Engineer: The target is a NinB family protein from Chitinophagaceae: MNVLTRKELSIVSHVITRAQFEIQQQAGIDVVLVPRYSNKMLEDDLRQLFEAMCDCWNVQLSWVSDKSRANDRPVMRKLLWMAGKKRFPHVPYSLLANLTGATDHAGVIKGIRSGYDWLKVRDEKILKYYEPVKSYFSELEAEPA

The starting antibody Fv, numbered sequentially along each chain: VH: QVQLQESGPGLVKPSETLSLTCTVSGFSVRFFFLHWVRQAPGKGLEWLGVILTGIGTKYNTPFTSRLTISVDTSKNQFSLKLSSVTAADTAVYYCARFTPSMKNHWGQGTLVTVSS VL: EIVLTQSPDFQSVTPKEKVTITCRASQSVSNNLHWYQQKPDQSPKLLIKHASTLESGIPSRFSGSGSGTDFTLTINSLEAEDAATYYCQQTKSTPLTFGQGTKLEIK

Analyst: All structures and outcomes here are predictions, so experiments might show something different.

Engineer: The first round swaps heavy-chain Lys103 to Tyr. Is that affinity-enhancing, affinity-reducing or neutral?

Analyst: Neutral in the prediction, so the starting design remains the baseline. Lysine forms a salt bridge with target Asp55, whereas tyrosine finds no lasting partner and the pose shifts. That bridge seems dispensable here.

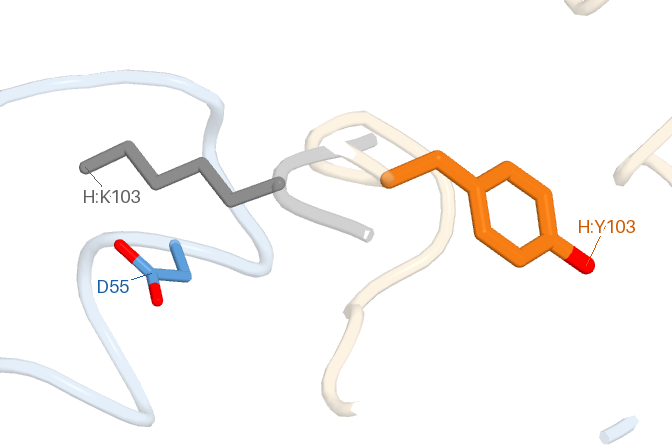
Heavy-chain Lys103 to Tyr beside target Asp55, with the old side chain gray, the new one orange and the target blue. The close-ups each come from a single predicted structure, whose polar contacts are dashed; only those that persist from model to model count as bonds in the text.

Engineer: Does heavy-chain Phe32 to Tyr leave binding increased, decreased or unchanged?

Analyst: Predicted binding is essentially unchanged, and phenylalanine stays. Both rings rest on target Ala52. Nearby hydrogen bonds are gained and lost, with no apparent net benefit.

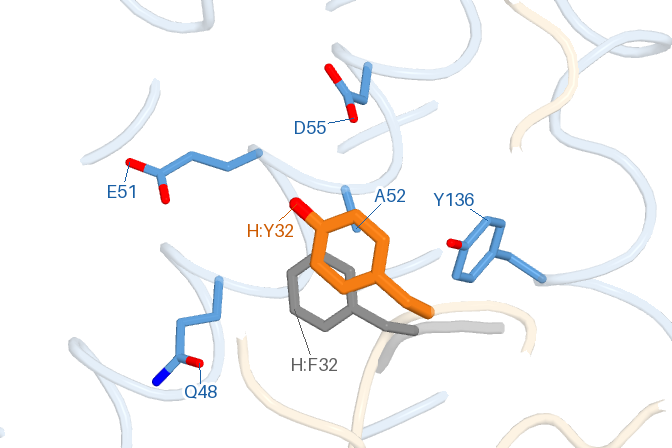
Heavy-chain Phe32 to Tyr near target Gln48, Ala52 and Asp55.

Engineer: Does heavy-chain Pro100 to Tyr outperform the baseline?

Analyst: No, it is predicted to do far worse. Proline sits against target Cys56, while the variant cannot be placed reliably. The compact, rigid proline may hold CDR-H3 in shape, and it stays.

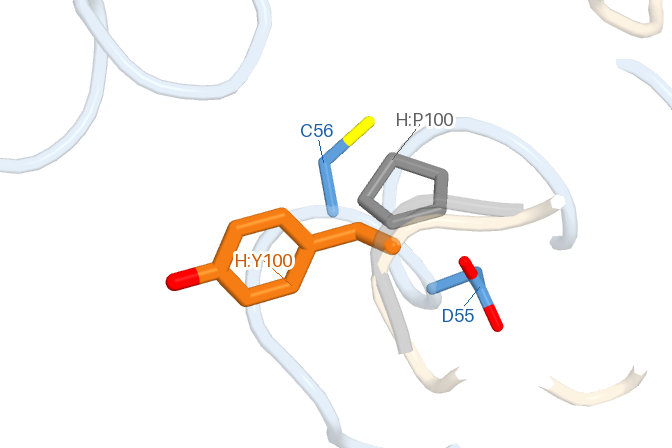
Heavy-chain Pro100 to Tyr, overlaid on the earlier pose, with target Asp55 and Cys56.

Engineer: How would you categorise heavy-chain Thr99 to Val?

Analyst: As affinity-reducing in the model, so it is dropped. Threonine touches target Asp55 and hydrogen-bonds to it; with valine, the pose is uncertain. Valine is similar in size but lacks the hydroxyl, suggesting that this position needs a polar group.

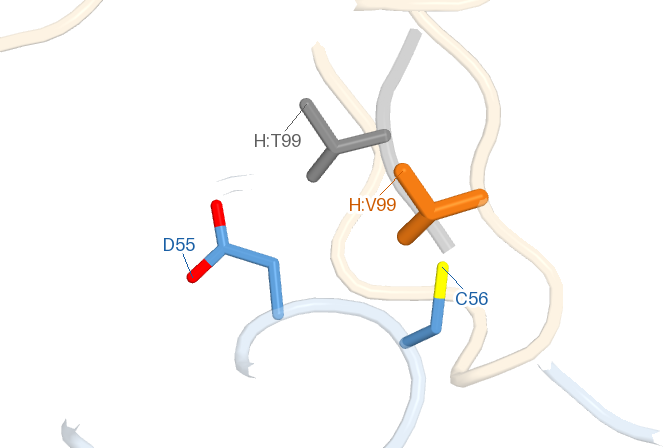
Heavy-chain Thr99 to Val beside target Asp55 and Cys56.

Engineer: Does binding rise, fall or hold with heavy-chain Thr99 to Asn?

Analyst: It is predicted to rise, making this the baseline. Asparagine keeps a hydrogen bond to target Asp55 and now lies against Cys56. Heavy-chain Arg97 also gains a salt bridge to that aspartate, although backbone hydrogen bonds to target Gln48 and Arg87 disappear. The amide probably suits this acidic patch.

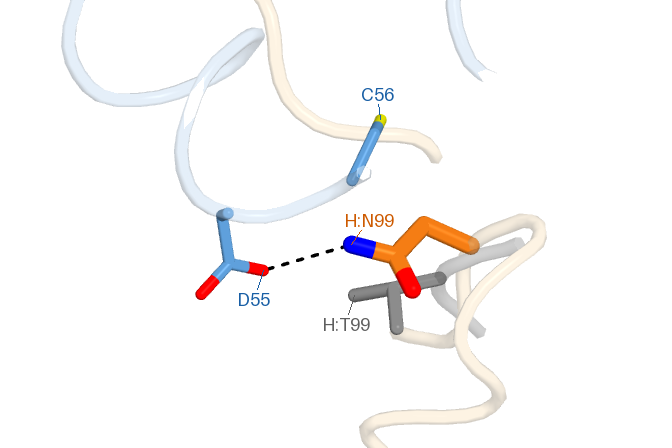
Heavy-chain Thr99 to Asn near target Asp55 and Cys56, with the old binder overlaid on the new pose.

Engineer: With that asparagine in place, does heavy-chain Phe32 to Tyr beat the baseline?

Analyst: Yes, it is predicted to, and it carries forward. The ring keeps target Ala52 but leaves Asp55, while heavy-chain Phe31 gains contact with target Arg87. These small changes do not clearly explain the gain, but a previously neutral swap can evidently matter in a new background.

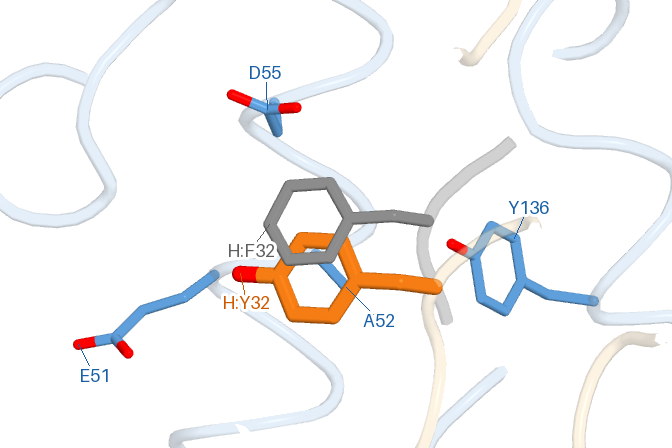
Heavy-chain Phe32 to Tyr among target Glu51, Ala52, Asp55 and Tyr136.

Engineer: Is heavy-chain Gly54 to Phe enhancing, reducing or neutral for affinity?

Analyst: Reducing, by prediction, so glycine stays. Glycine only grazes target Arg87, whereas phenylalanine presses against Arg87 and Tyr136. However, the pose shifts, and contacts elsewhere are lost, including heavy-chain Lys103's hydrogen bond to target Asn58. Fitting the ring into this version of CDR-H2 may cost more than it returns.

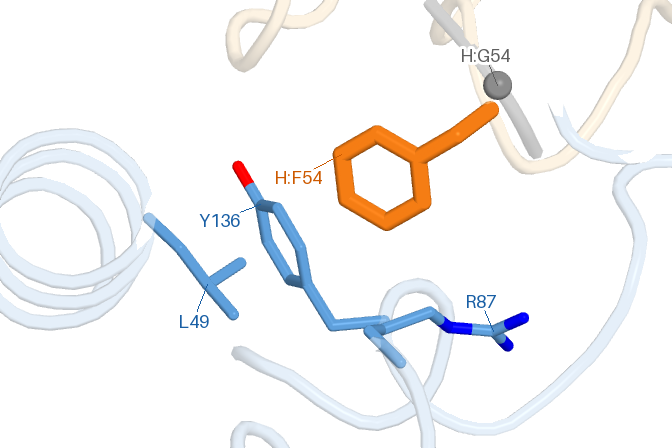
Heavy-chain Gly54 to Phe near target Leu49, Arg87 and Tyr136.

Engineer: Classify the effect of heavy-chain Ser101 to Arg on binding.

Analyst: Sharply decreased in the model, so serine stays. Serine hydrogen-bonds to the backbone of target Asp55 and touches Cys56. Arginine keeps Cys56 and reaches Trp57 but gives up that bond, and heavy-chain Lys103 loses target Asn58. A short hydrogen-bond donor seems to fit better.

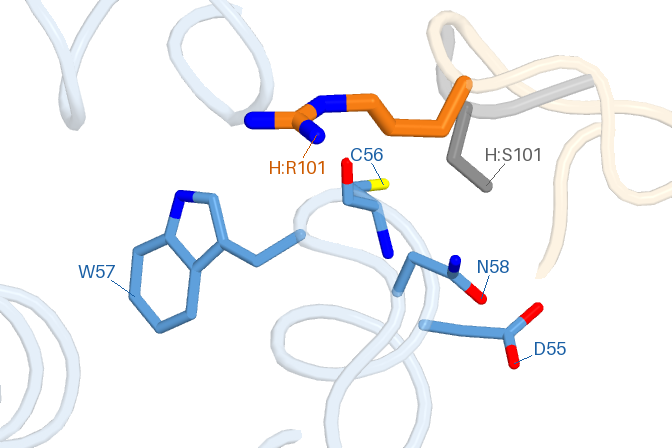
Heavy-chain Ser101 to Arg beside target Asp55, Cys56, Trp57 and Asn58.

Engineer: Is it fair to say that light-chain Glu55 to Gln outperforms the baseline?

Analyst: No, predicted performance is on par, and the swap is not kept. Neither residue makes a stable target contact from this CDR-L2 position, which may be why removing the charge matters little.

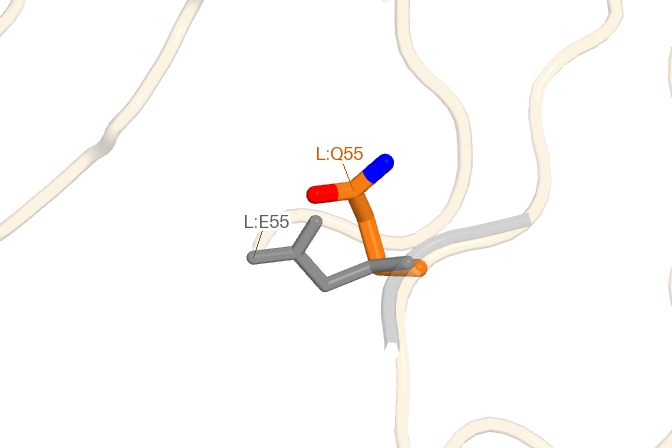
Light-chain Glu55 to Gln, with no target residue near enough to draw.

Engineer: This round combines heavy-chain Tyr32 to Gln, Gly54 to Phe and Ile55 to Phe. Which category fits?

Analyst: Affinity-enhancing, as modelled, and all three enter the baseline. The pose shifts, and heavy-chain Phe54 lies against target Val3 and Thr5, a different site from the one it found alone. Heavy-chain Phe55 retains isoleucine's contacts with target Arg87 and Tyr136 and adds Leu49. Glutamine only brushes target Ala52, where tyrosine rested. Broader hydrophobic contact may outweigh losses elsewhere, but no single swap can take the credit.

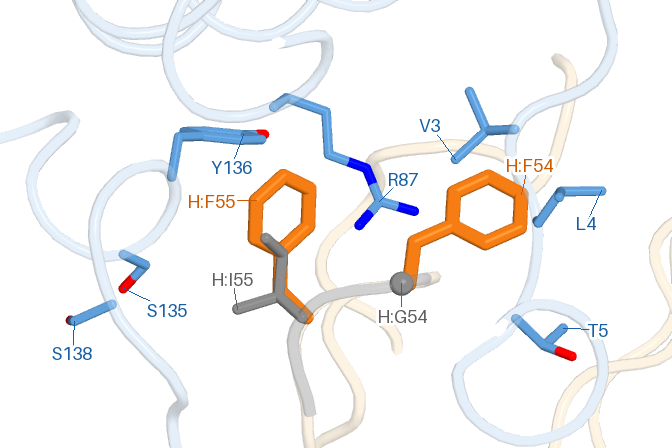
Heavy-chain Ile55 to Phe and Gly54 to Phe near target Val3, Thr5, Arg87 and Tyr136.

Engineer: What happens to binding with heavy-chain Gln32 to Tyr, Ile51 to Met and Leu52 to Trp together?

Analyst: It is predicted to fall steeply, so none is kept. Tyrosine settles on target Ala52, and neither residue at position 51 holds a target contact. Tryptophan trades leucine's contacts with target Ser135 and Leu140 for Arg87. The pose moves, and heavy-chain Phe55 loses target Tyr136. Crowding is plausible, though the swaps' effects cannot be separated.

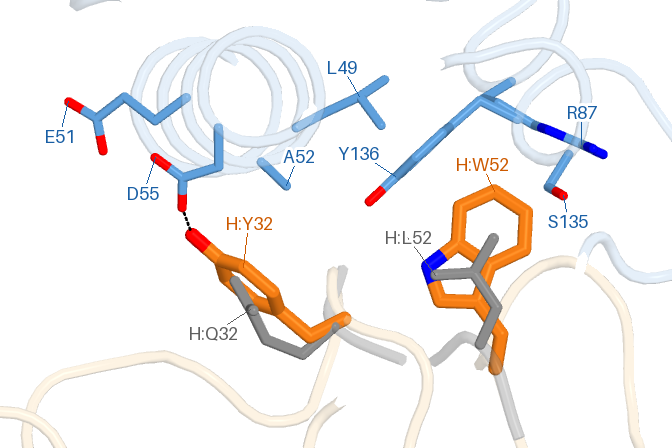
Heavy-chain Leu52 to Trp and Gln32 to Tyr near target Ala52, Arg87, Ser135 and Tyr136.

Engineer: Does heavy-chain Phe33 to Ile outperform the baseline?

Analyst: No, it is expected to bind less well and is dropped. Phenylalanine lies against target Ser135 and Tyr136, while isoleucine scarcely reaches Cys56 and Tyr136. The ring's length and flat face probably fill this space better.

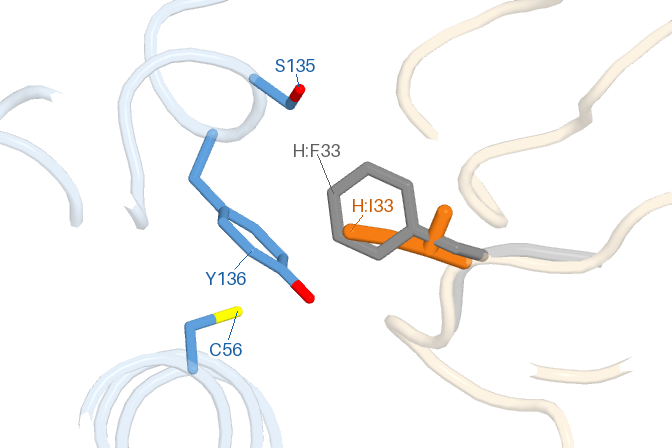
Heavy-chain Phe33 to Ile beside target Cys56, Ser135 and Tyr136.

Engineer: Categorise heavy-chain Phe31 to Leu, Val50 to Leu and Phe54 to Gly as a set.

Analyst: Strongly affinity-reducing in the prediction, so the baseline stands. Heavy-chain Leu31 keeps the ring's partners, target Val3, Gln48 and Leu49, and position 50 still just skims target Leu140. Glycine gains a backbone hydrogen bond to target Arg87 but surrenders Val3 and Thr5. That lost packing may contribute, although this round does not isolate it.

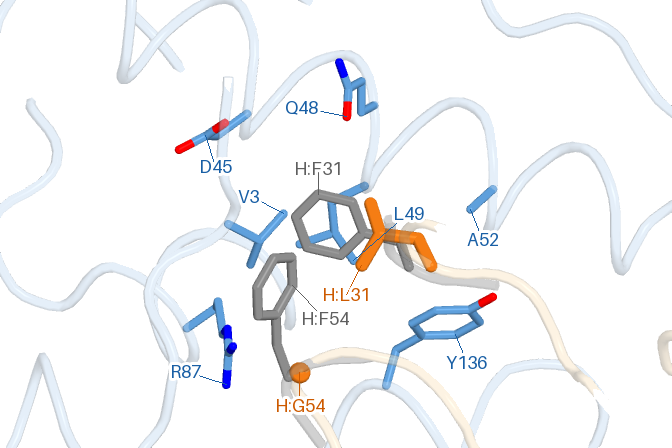
Heavy-chain Phe31 to Leu and Phe54 to Gly near target Val3, Gln48, Leu49 and Arg87.

Engineer: Is binding increased, decreased or unchanged by heavy-chain Gln32 to Phe?

Analyst: Greatly decreased, as computed, so glutamine stays. Phenylalanine makes fuller contact with target Ala52, and heavy-chain Arg97 and Asn99 gain polar interactions with target Asp55. These added contacts do not explain the drop.

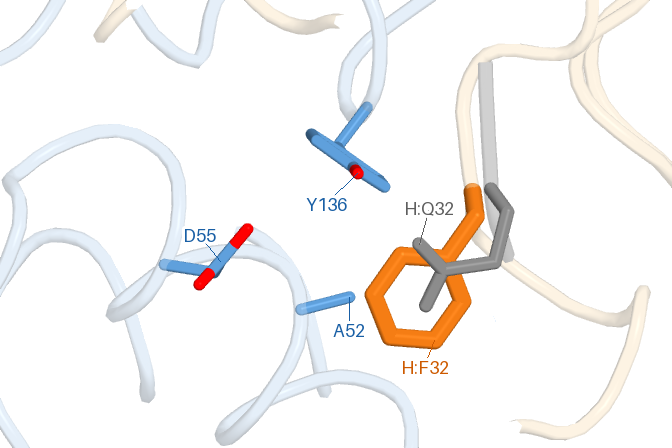
Heavy-chain Gln32 to Phe beside target Ala52, Asp55 and Tyr136.

Engineer: Which design comes out best overall?

Analyst: The one from round ten: VH: QVQLQESGPGLVKPSETLSLTCTVSGFSVRFQFLHWVRQAPGKGLEWLGVILTFFGTKYNTPFTSRLTISVDTSKNQFSLKLSSVTAADTAVYYCARFNPSMKNHWGQGTLVTVSS VL: EIVLTQSPDFQSVTPKEKVTITCRASQSVSNNLHWYQQKPDQSPKLLIKHASTLESGIPSRFSGSGSGTDFTLTINSLEAEDAATYYCQQTKSTPLTFGQGTKLEIK

It carries heavy-chain Phe32 to Gln, Gly54 to Phe, Ile55 to Phe and Thr99 to Asn. It is predicted to bind far better than the start, with a confidently modelled interface.

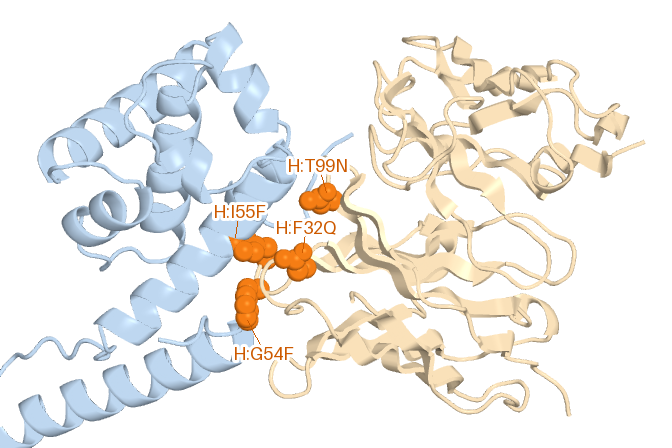
The final complex, with the target pale blue, the binder pale orange and side chains that differ from the start as orange spheres.

Engineer: What does this target want from a binder?

Analyst: The predictions favor a heavy-chain interface with a hydrophobic patch and a polar one. Heavy-chain Phe31, Phe33, Leu52, Phe54 and Phe55 cover target Val3, Thr5, Leu49, Tyr136 and Leu140. Around target Asp55 and Cys56, they favor short hydrogen-bond donors at heavy-chain 99 and 101, with proline between. Heavy-chain Arg30 and Lys103 add salt bridges to target Asp45 and Asp55, though the lysine appears replaceable in the starting design.

On the heavy chain, they disfavor valine at 99, bulky replacements at 100 or 101, and isoleucine for the ring at 33. Context matters too: Phe54 is favored alongside Gln32 and Phe55 but not alone, and once those three are in place, a ring at 32 is best avoided.